Side chain swaps in a minibinder against a GIY-YIG domain-containing protein

The target is a bacterial GIY-YIG domain-containing protein.

Target sequence: MGGNINWSVYIIEASDHSYYTGITTDVERRFEQHKSGPLGAKFFNGRTPLKVIYREDGHTRSTASKREIEIKKLTRLQKKAFLASHAGD

Starting binder sequence: QNITVNIEPFNKKGDIFILVDNQKDKEISFVIDKKGKVIYLIASEDDEPIYDSKNVSYDIVFYHLKKVIQ

Structure prediction before any mutation:
Amino acid sequence: MGGNINWSVYIIEASDHSYYTGITTDVERRFEQHKSGPLGAKFFNGRTPLKVIYREDGHTRSTASKREIEIKKLTRLQKKAFLASHAGD
Amino acid sequence: QNITVNIEPFNKKGDIFILVDNQKDKEISFVIDKKGKVIYLIASEDDEPIYDSKNVSYDIVFYHLKKVIQ
């Protein structure tokens, strides 16, 4: 096992109300990278990250990567239902 | 350098999850369906996804995998 459990899975709501899923060891740093500068995901070319609407802390690299793909494969309806049941927001 | 390889079931449909991590600064994870198609790939450097996409050719997988294992 890669050892550390400091990985997080997160979902950002963008300015067009689409959802971006990613993983990182520092959600606040990653959000700022998406918001400005050259290190943000291409998804935010033309979209502004508004806020982090969901996060799962305490992952390893491996479990975060698997979870990220699981979330990215959900349909929009499934993702909205998932977010409503887990984020409370 | 250490290379770790995790291979495990992705779901009950026969899809396989694979993670290759050089334990330093690079990794790749991808899912292969039961027909052998790579249906998702994420490659990262320094904790930053540099590529992620659906329905990826093996040429793309090899390109990113090579960077991880160098």
């Amino acid at each position: 096992m890669g050892g550390n459990i400091n990985w997080s899975v997160y979902i950002i709501e963008a300015s067009d109300h689409s959802y971006y899923t990613g993983i990182t060891t520092d959600v606040e740093r990653r959000f700022e990278q998406h918001k400005s500068g050259p290190l943000g995901a291409k998804f935010f070319n033309g979209r502004t990250p508004l806020k982090v609407i969901y996060r799962e802390d305490g992952h390893t690299r491996s479990t975060a990567s698997k979870r990220e793909i699981e979330i990215k494969k959900l349909t929009r309806l499934q993702k909205k239902a998932f977010l409503a049941s887990h984020a409370g927001d | 350098q250490n290379i770790t390889v995790n291979i495990e079931p992705f779901n009950k449909k026969g899809d396989i999850f694979i993670l290759v991590d050089n334990q330093k600064d690079k990794e790749i994870s991808f899912v292969i369906d039961k027909k052998g198609k790579v249906i998702y790939l994420i490659a990262s450097e320094d904790d930053e996804p540099i590529y992620d996409s659906k329905n990826v050719s093996y040429d793309i997988v090899f390109y990113h995998l090579k960077k991880v294992i160098q």

All structures and outcomes here are computed predictions, and none has been measured in the lab.

Q: Binder Glu48, on strand 5, forms a salt bridge with target Arg30. What happens when E48D shortens it by one carbon?

A: The variant ranks far lower than the start, which remains the working design. It has no reliable modelled placement on the target. Since the charge is unchanged, the reach of glutamate may matter, or aspartate may suit the strand less well.

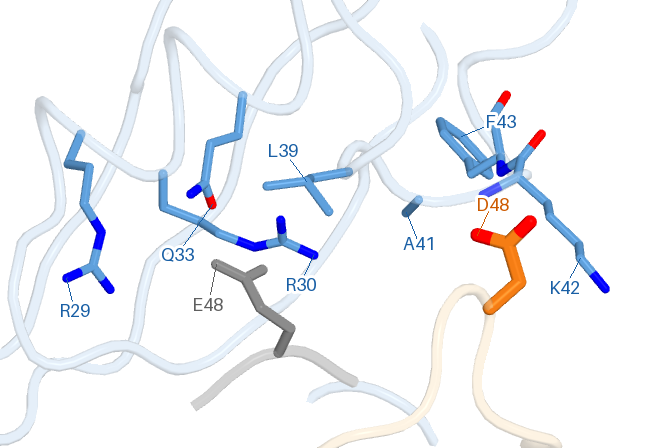
E48D is laid onto the earlier pose, with the old side chain gray, the new one orange, and target residues including Arg29 and Arg30 blue. These views use one predicted model apiece and draw its polar contacts as dashes; the text goes by what most predictions agree on, which may be fewer bonds.

Q: Binder Phe10 extends from a loop onto the target helix at Lys66, Ile69, Glu70 and Lys73. What if F10A trims it while E48K reverses the charge facing target Arg30?

A: The pair is expected to reduce affinity sharply, and no dependable complex emerges. Alanine gives up a broad packing surface and lysine could repel the arginine, but their effects cannot be separated here.

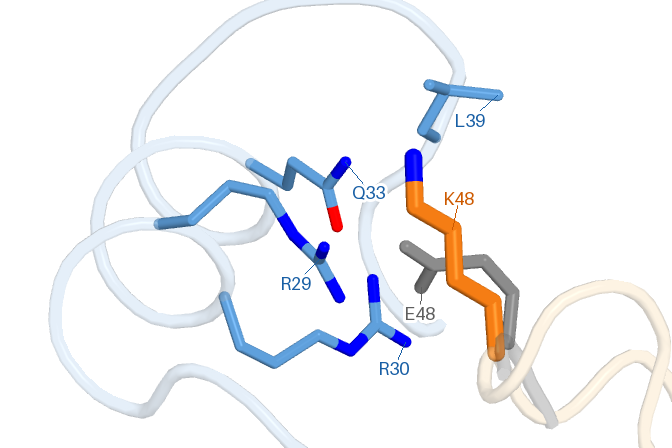
E48K is overlaid on the earlier pose near target Arg29, Arg30, Gln33 and Leu39.

Q: Binder Phe17, on strand 2, rests against target Ser65, Lys66 and Ile69. How does the design fare when F10K and F17D replace both helix-facing rings with charges?

A: It comes out far behind in the prediction, with its position on the target uncertain. Charged groups are costly to remove from water, so they probably make a poor cover for target Ile69.

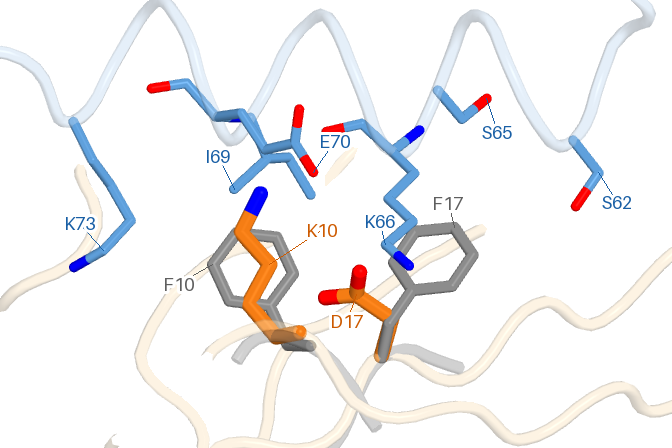
F10K and F17D are overlaid on the earlier pose beside target Ser65, Lys66, Ile69 and Lys73.

Q: Binder Asp47 sits in a loop against target Trp7. What does reversing its charge with D47R do?

A: The swap is predicted to be neutral and is not kept. Arginine still leans on target Trp7, and binder Leu19 gains contact with target Arg61. In this version of the loop, the sign of the charge seems to matter little.

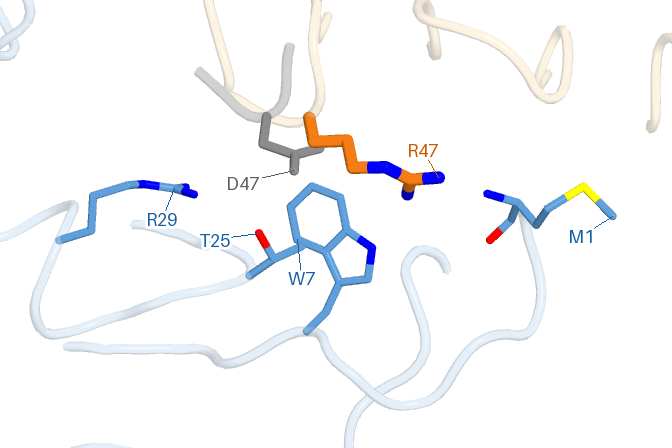
D47R is shown with target Met1, Trp7, Thr25 and Arg29.

Q: What about F17D alone, replacing the ring that lies on target Ser65, Lys66 and Ile69?

A: It underperforms badly in silico and yields no trustworthy pose. Keeping binder Phe10 is not enough, which suggests that this stretch of helix needs nonpolar cover from position 17 too.

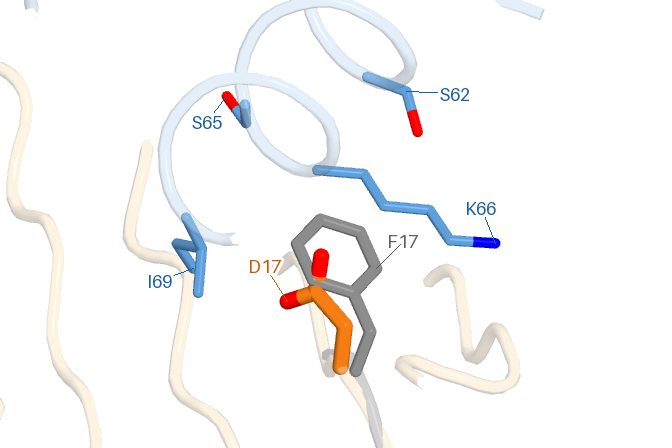
F17D is overlaid on the earlier pose by target Ser62, Ser65, Lys66 and Ile69.

Q: And F10K alone, replacing the ring that meets target Lys66, Ile69, Glu70 and Lys73?

A: This variant ranks lower than the working design, and its docking is uncertain. Lysine could in principle pair with target Glu70, but it lacks the ring's flat surface and would sit near two target lysines, a likely poor trade.

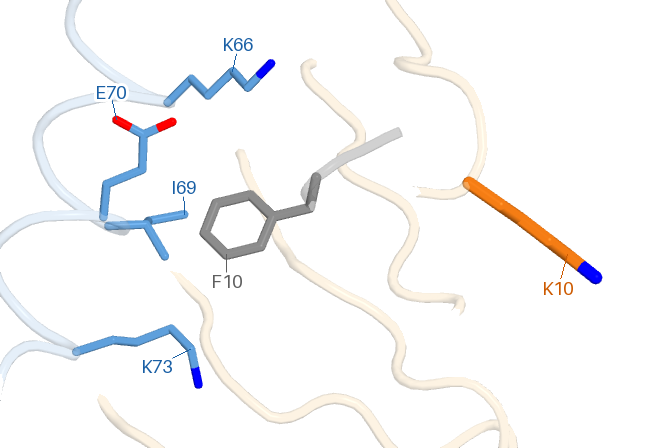
F10K is overlaid on the earlier pose by target Lys66, Ile69, Glu70 and Lys73.

Q: Binder Ser29, on strand 3, only grazes target Ser65 and Ile69. What happens when S29R accompanies F10K, which removes a ring from the same helix?

A: The combination is predicted to be strongly deleterious, with no convincing bound arrangement. The drop is larger than for F10K alone, hinting that arginine adds trouble through its bulk or its charge.

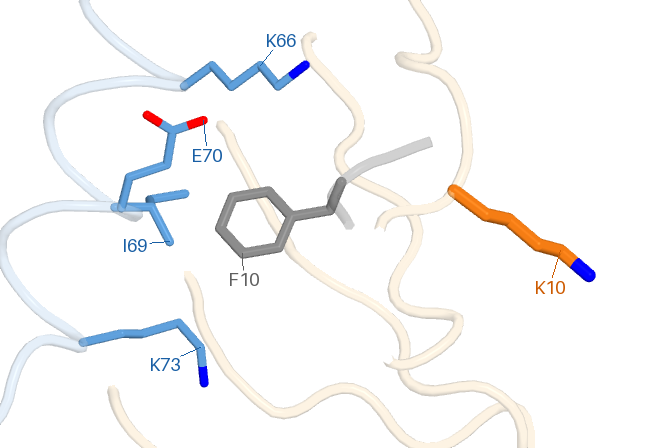
The F10K swap of this pair is overlaid on the earlier pose near target Lys66, Ile69, Glu70 and Lys73.

Q: Binder Ile42, on strand 4, lies against target Glu68. What if I42V shortens it while F17D replaces the ring over target Ile69?

A: The variant ranks far lower and cannot be placed with confidence. F17D causes a large drop by itself, so this says little about valine except that it offers no rescue.

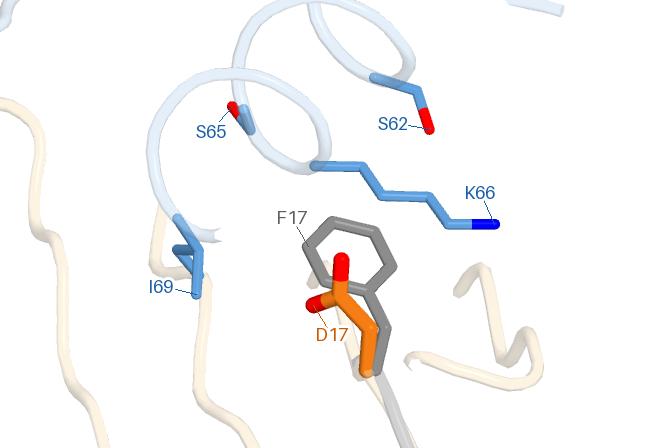
The F17D swap of this pair is overlaid on the earlier pose near target Ser65, Lys66 and Ile69.

Q: Binder Pro49, on strand 5, brushes target Arg30. How does P49D, a new acid near that arginine, fare?

A: It is expected to reduce affinity greatly. With no reliable pose, there are no contacts to explain why. Proline restricts the backbone, and it may help hold neighboring binder Glu48 in place for its salt bridge.

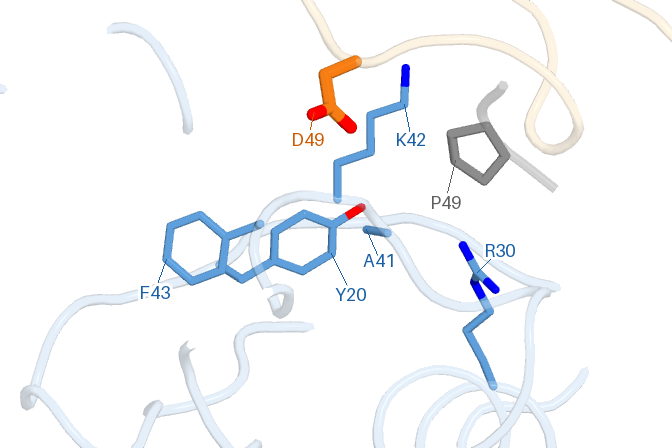
P49D is overlaid on the earlier pose among target Tyr20, Arg30, Ala41 and Phe43.

Q: Binder Lys12 is a loop residue with no lasting target contact, while Leu19 on strand 2 touches target Ser62. What do K12E and L19S do together?

A: They come out behind in the prediction, and the binding geometry is unclear. Losing the leucine's packing is a plausible cause, though neither swap is tested alone.

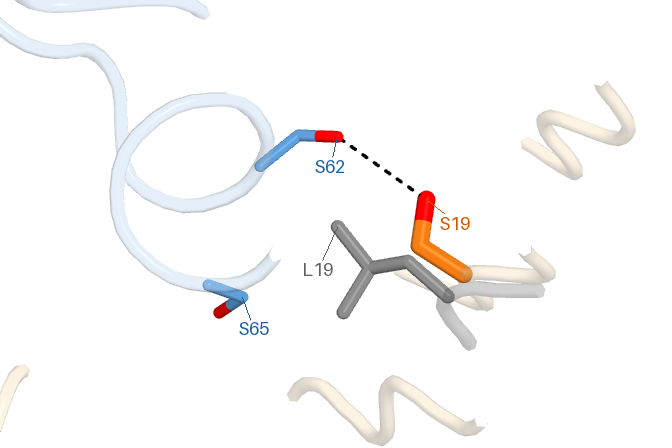
L19S is shown with target Ser62 and Ser65.

Q: Binder Gln23, also in a loop, has no consistent partner on the target. What does Q23A do?

A: It outperforms the start in silico and becomes the working design. Alanine finds no steady partner either, and binder Ser44 loses its hydrogen bond to target Arg61. The contacts do not explain the gain.

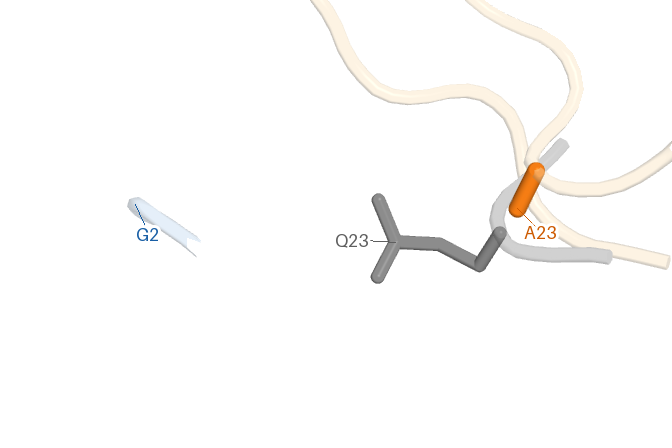
Q23A is shown with target Gly2.

Q: Binder Asp46, in the loop before strand 5, makes no persistent contact with the target. What if D46G removes its side chain?

A: The swap is expected to enhance affinity greatly, and it joins Q23A in the working design. The glycine backbone hydrogen bonds to target Arg61, which binder Leu19 now also touches. Binder Asp47 gains packing against target Thr24 and a salt bridge with target Arg30. Glycine allows backbone angles that other residues disfavor, which may let the loop settle and put its neighbor to work.

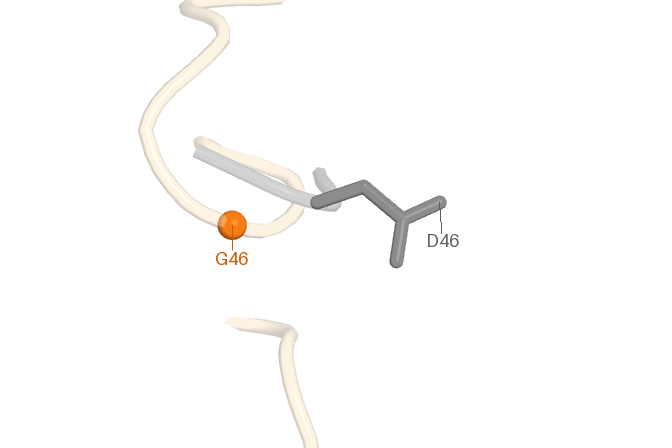
D46G is shown with no target residue close enough to be drawn.

Q: Binder Ile39, on strand 4, makes only glancing contact with target Lys73. What does an opposite charge, I39E, do there?

A: The variant ranks about level, so the working design keeps isoleucine. Glutamate does form a salt bridge with target Lys73. Such pairs often add little when exposed to water, and any gain may be offset by losing a good strand former.

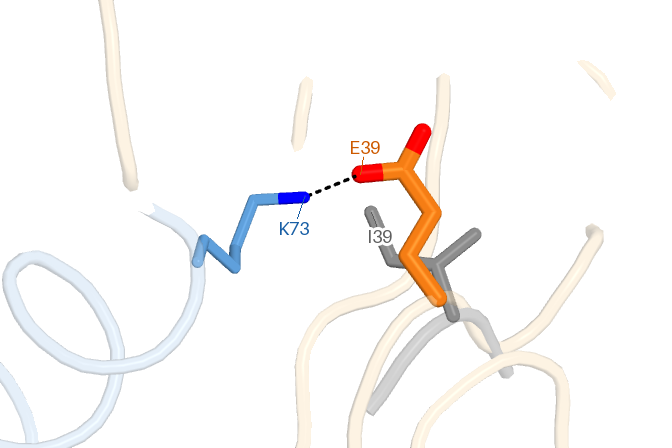
I39E is shown with target Lys73.

Q: What happens when S29W puts a large ring on strand 3, where serine lightly touches target Ser65 and Ile69?

A: The prediction puts it far behind, without a credible pose. Both tryptophan and arginine are much larger than serine, so the likeliest reading is that there is little room at this position.

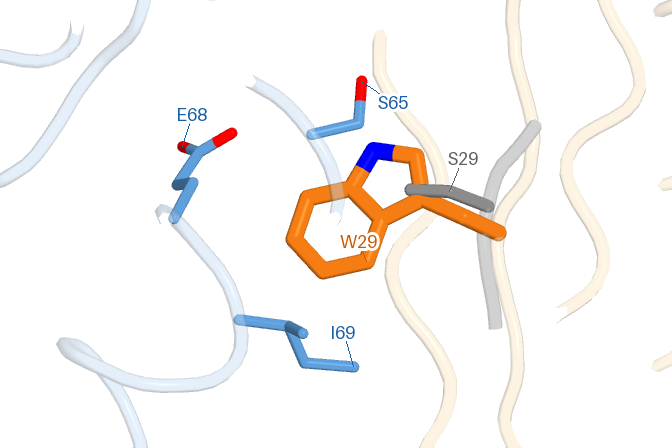
S29W is shown with target Ser65, Glu68 and Ile69.

Q: Binder Glu8, on strand 1, forms a salt bridge with target Lys66. Binder Glu27, on strand 3, packs and pairs its charge with target Arg61, and hydrogen bonds to target Ser65. What if E8V and E27A make both nonpolar?

A: The pair is predicted to be beneficial, and both swaps enter the working design. Val8 rests against target Lys66, while Ala27 scarcely reaches target Arg61. The backbone hydrogen bonds from binder Pro9 to target Lys66 and from binder Gly46 to target Arg61 disappear. Valine suits a strand and can cover a lysine's hydrocarbon stem, and fewer acids may need to shed water on binding. Either swap could be responsible.

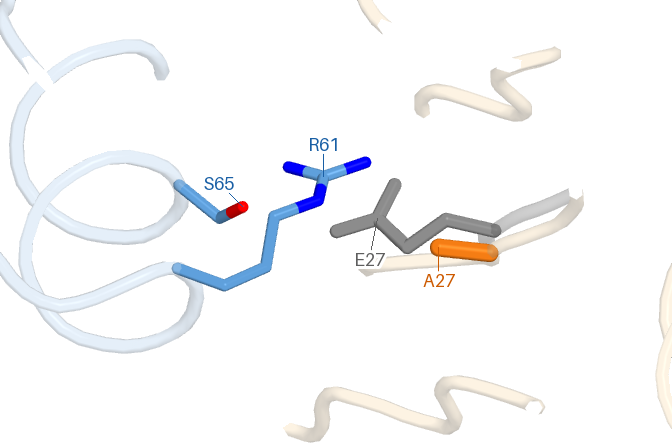
E27A is shown with target Arg61 and Ser65.

Q: Binder Asp52, on strand 5, forms a salt bridge with target Lys72. What if D52I makes it nonpolar?

A: Predicted affinity is about unchanged, and aspartate stays. Isoleucine just skims target Lys72, whose packing partner shifts from binder Tyr40 to Ile42, and binder Gly46 regains its hydrogen bond to target Arg61. The gains and losses may simply cancel.

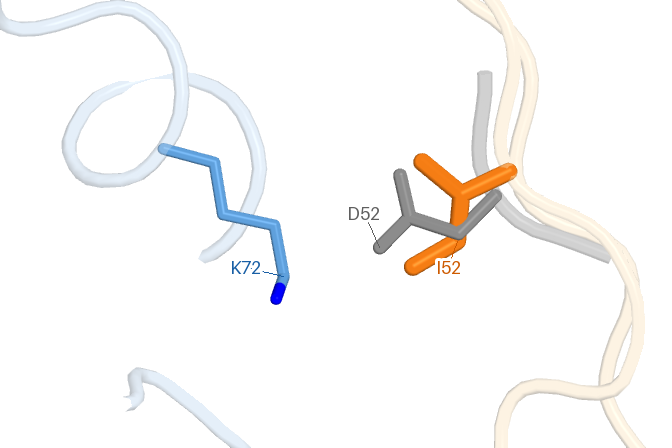
D52I is shown with target Lys72.

The best design overall carries E8V, Q23A, E27A and D46G. It ranks far higher than the start, and its interface is confidently predicted.

Final binder sequence: QNITVNIVPFNKKGDIFILVDNAKDKAISFVIDKKGKVIYLIASEGDEPIYDSKNVSYDIVFYHLKKVIQ

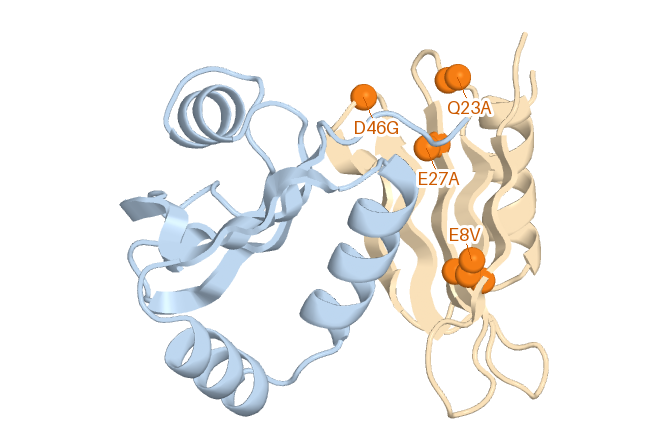
The final complex has the target in pale blue and the binder in pale orange, with side chains that differ from the start as orange spheres.

The predictions favor a binder that lays a nonpolar face along the target helix from Arg61 to Lys73. Binder Phe10, Phe17, Val31, Tyr40 and Ile42 gather around target Ile69, with Val8 and Leu19 extending the packing and Asn6 hydrogen bonding to target Ser62. The evidence is clearest for keeping rings rather than charges at binder positions 10 and 17. Position 29 appears to need a small side chain, and Val8 with Ala27 is favored over two glutamates.

Beside this face, the predictions favor acids opposite target Arg29 and Arg30. In the final model, binder Asp47 pairs with both and Glu48 with Arg30, flanked by a flexible Gly46 and a rigid Pro49. Alanine is also preferred at binder position 23, for unclear reasons. The changes to avoid are shortening binder Glu48, putting aspartate in place of Pro49, crowding position 29 and charging the central phenylalanine sites. Salt bridges to target Lys72 and Lys73 appear optional.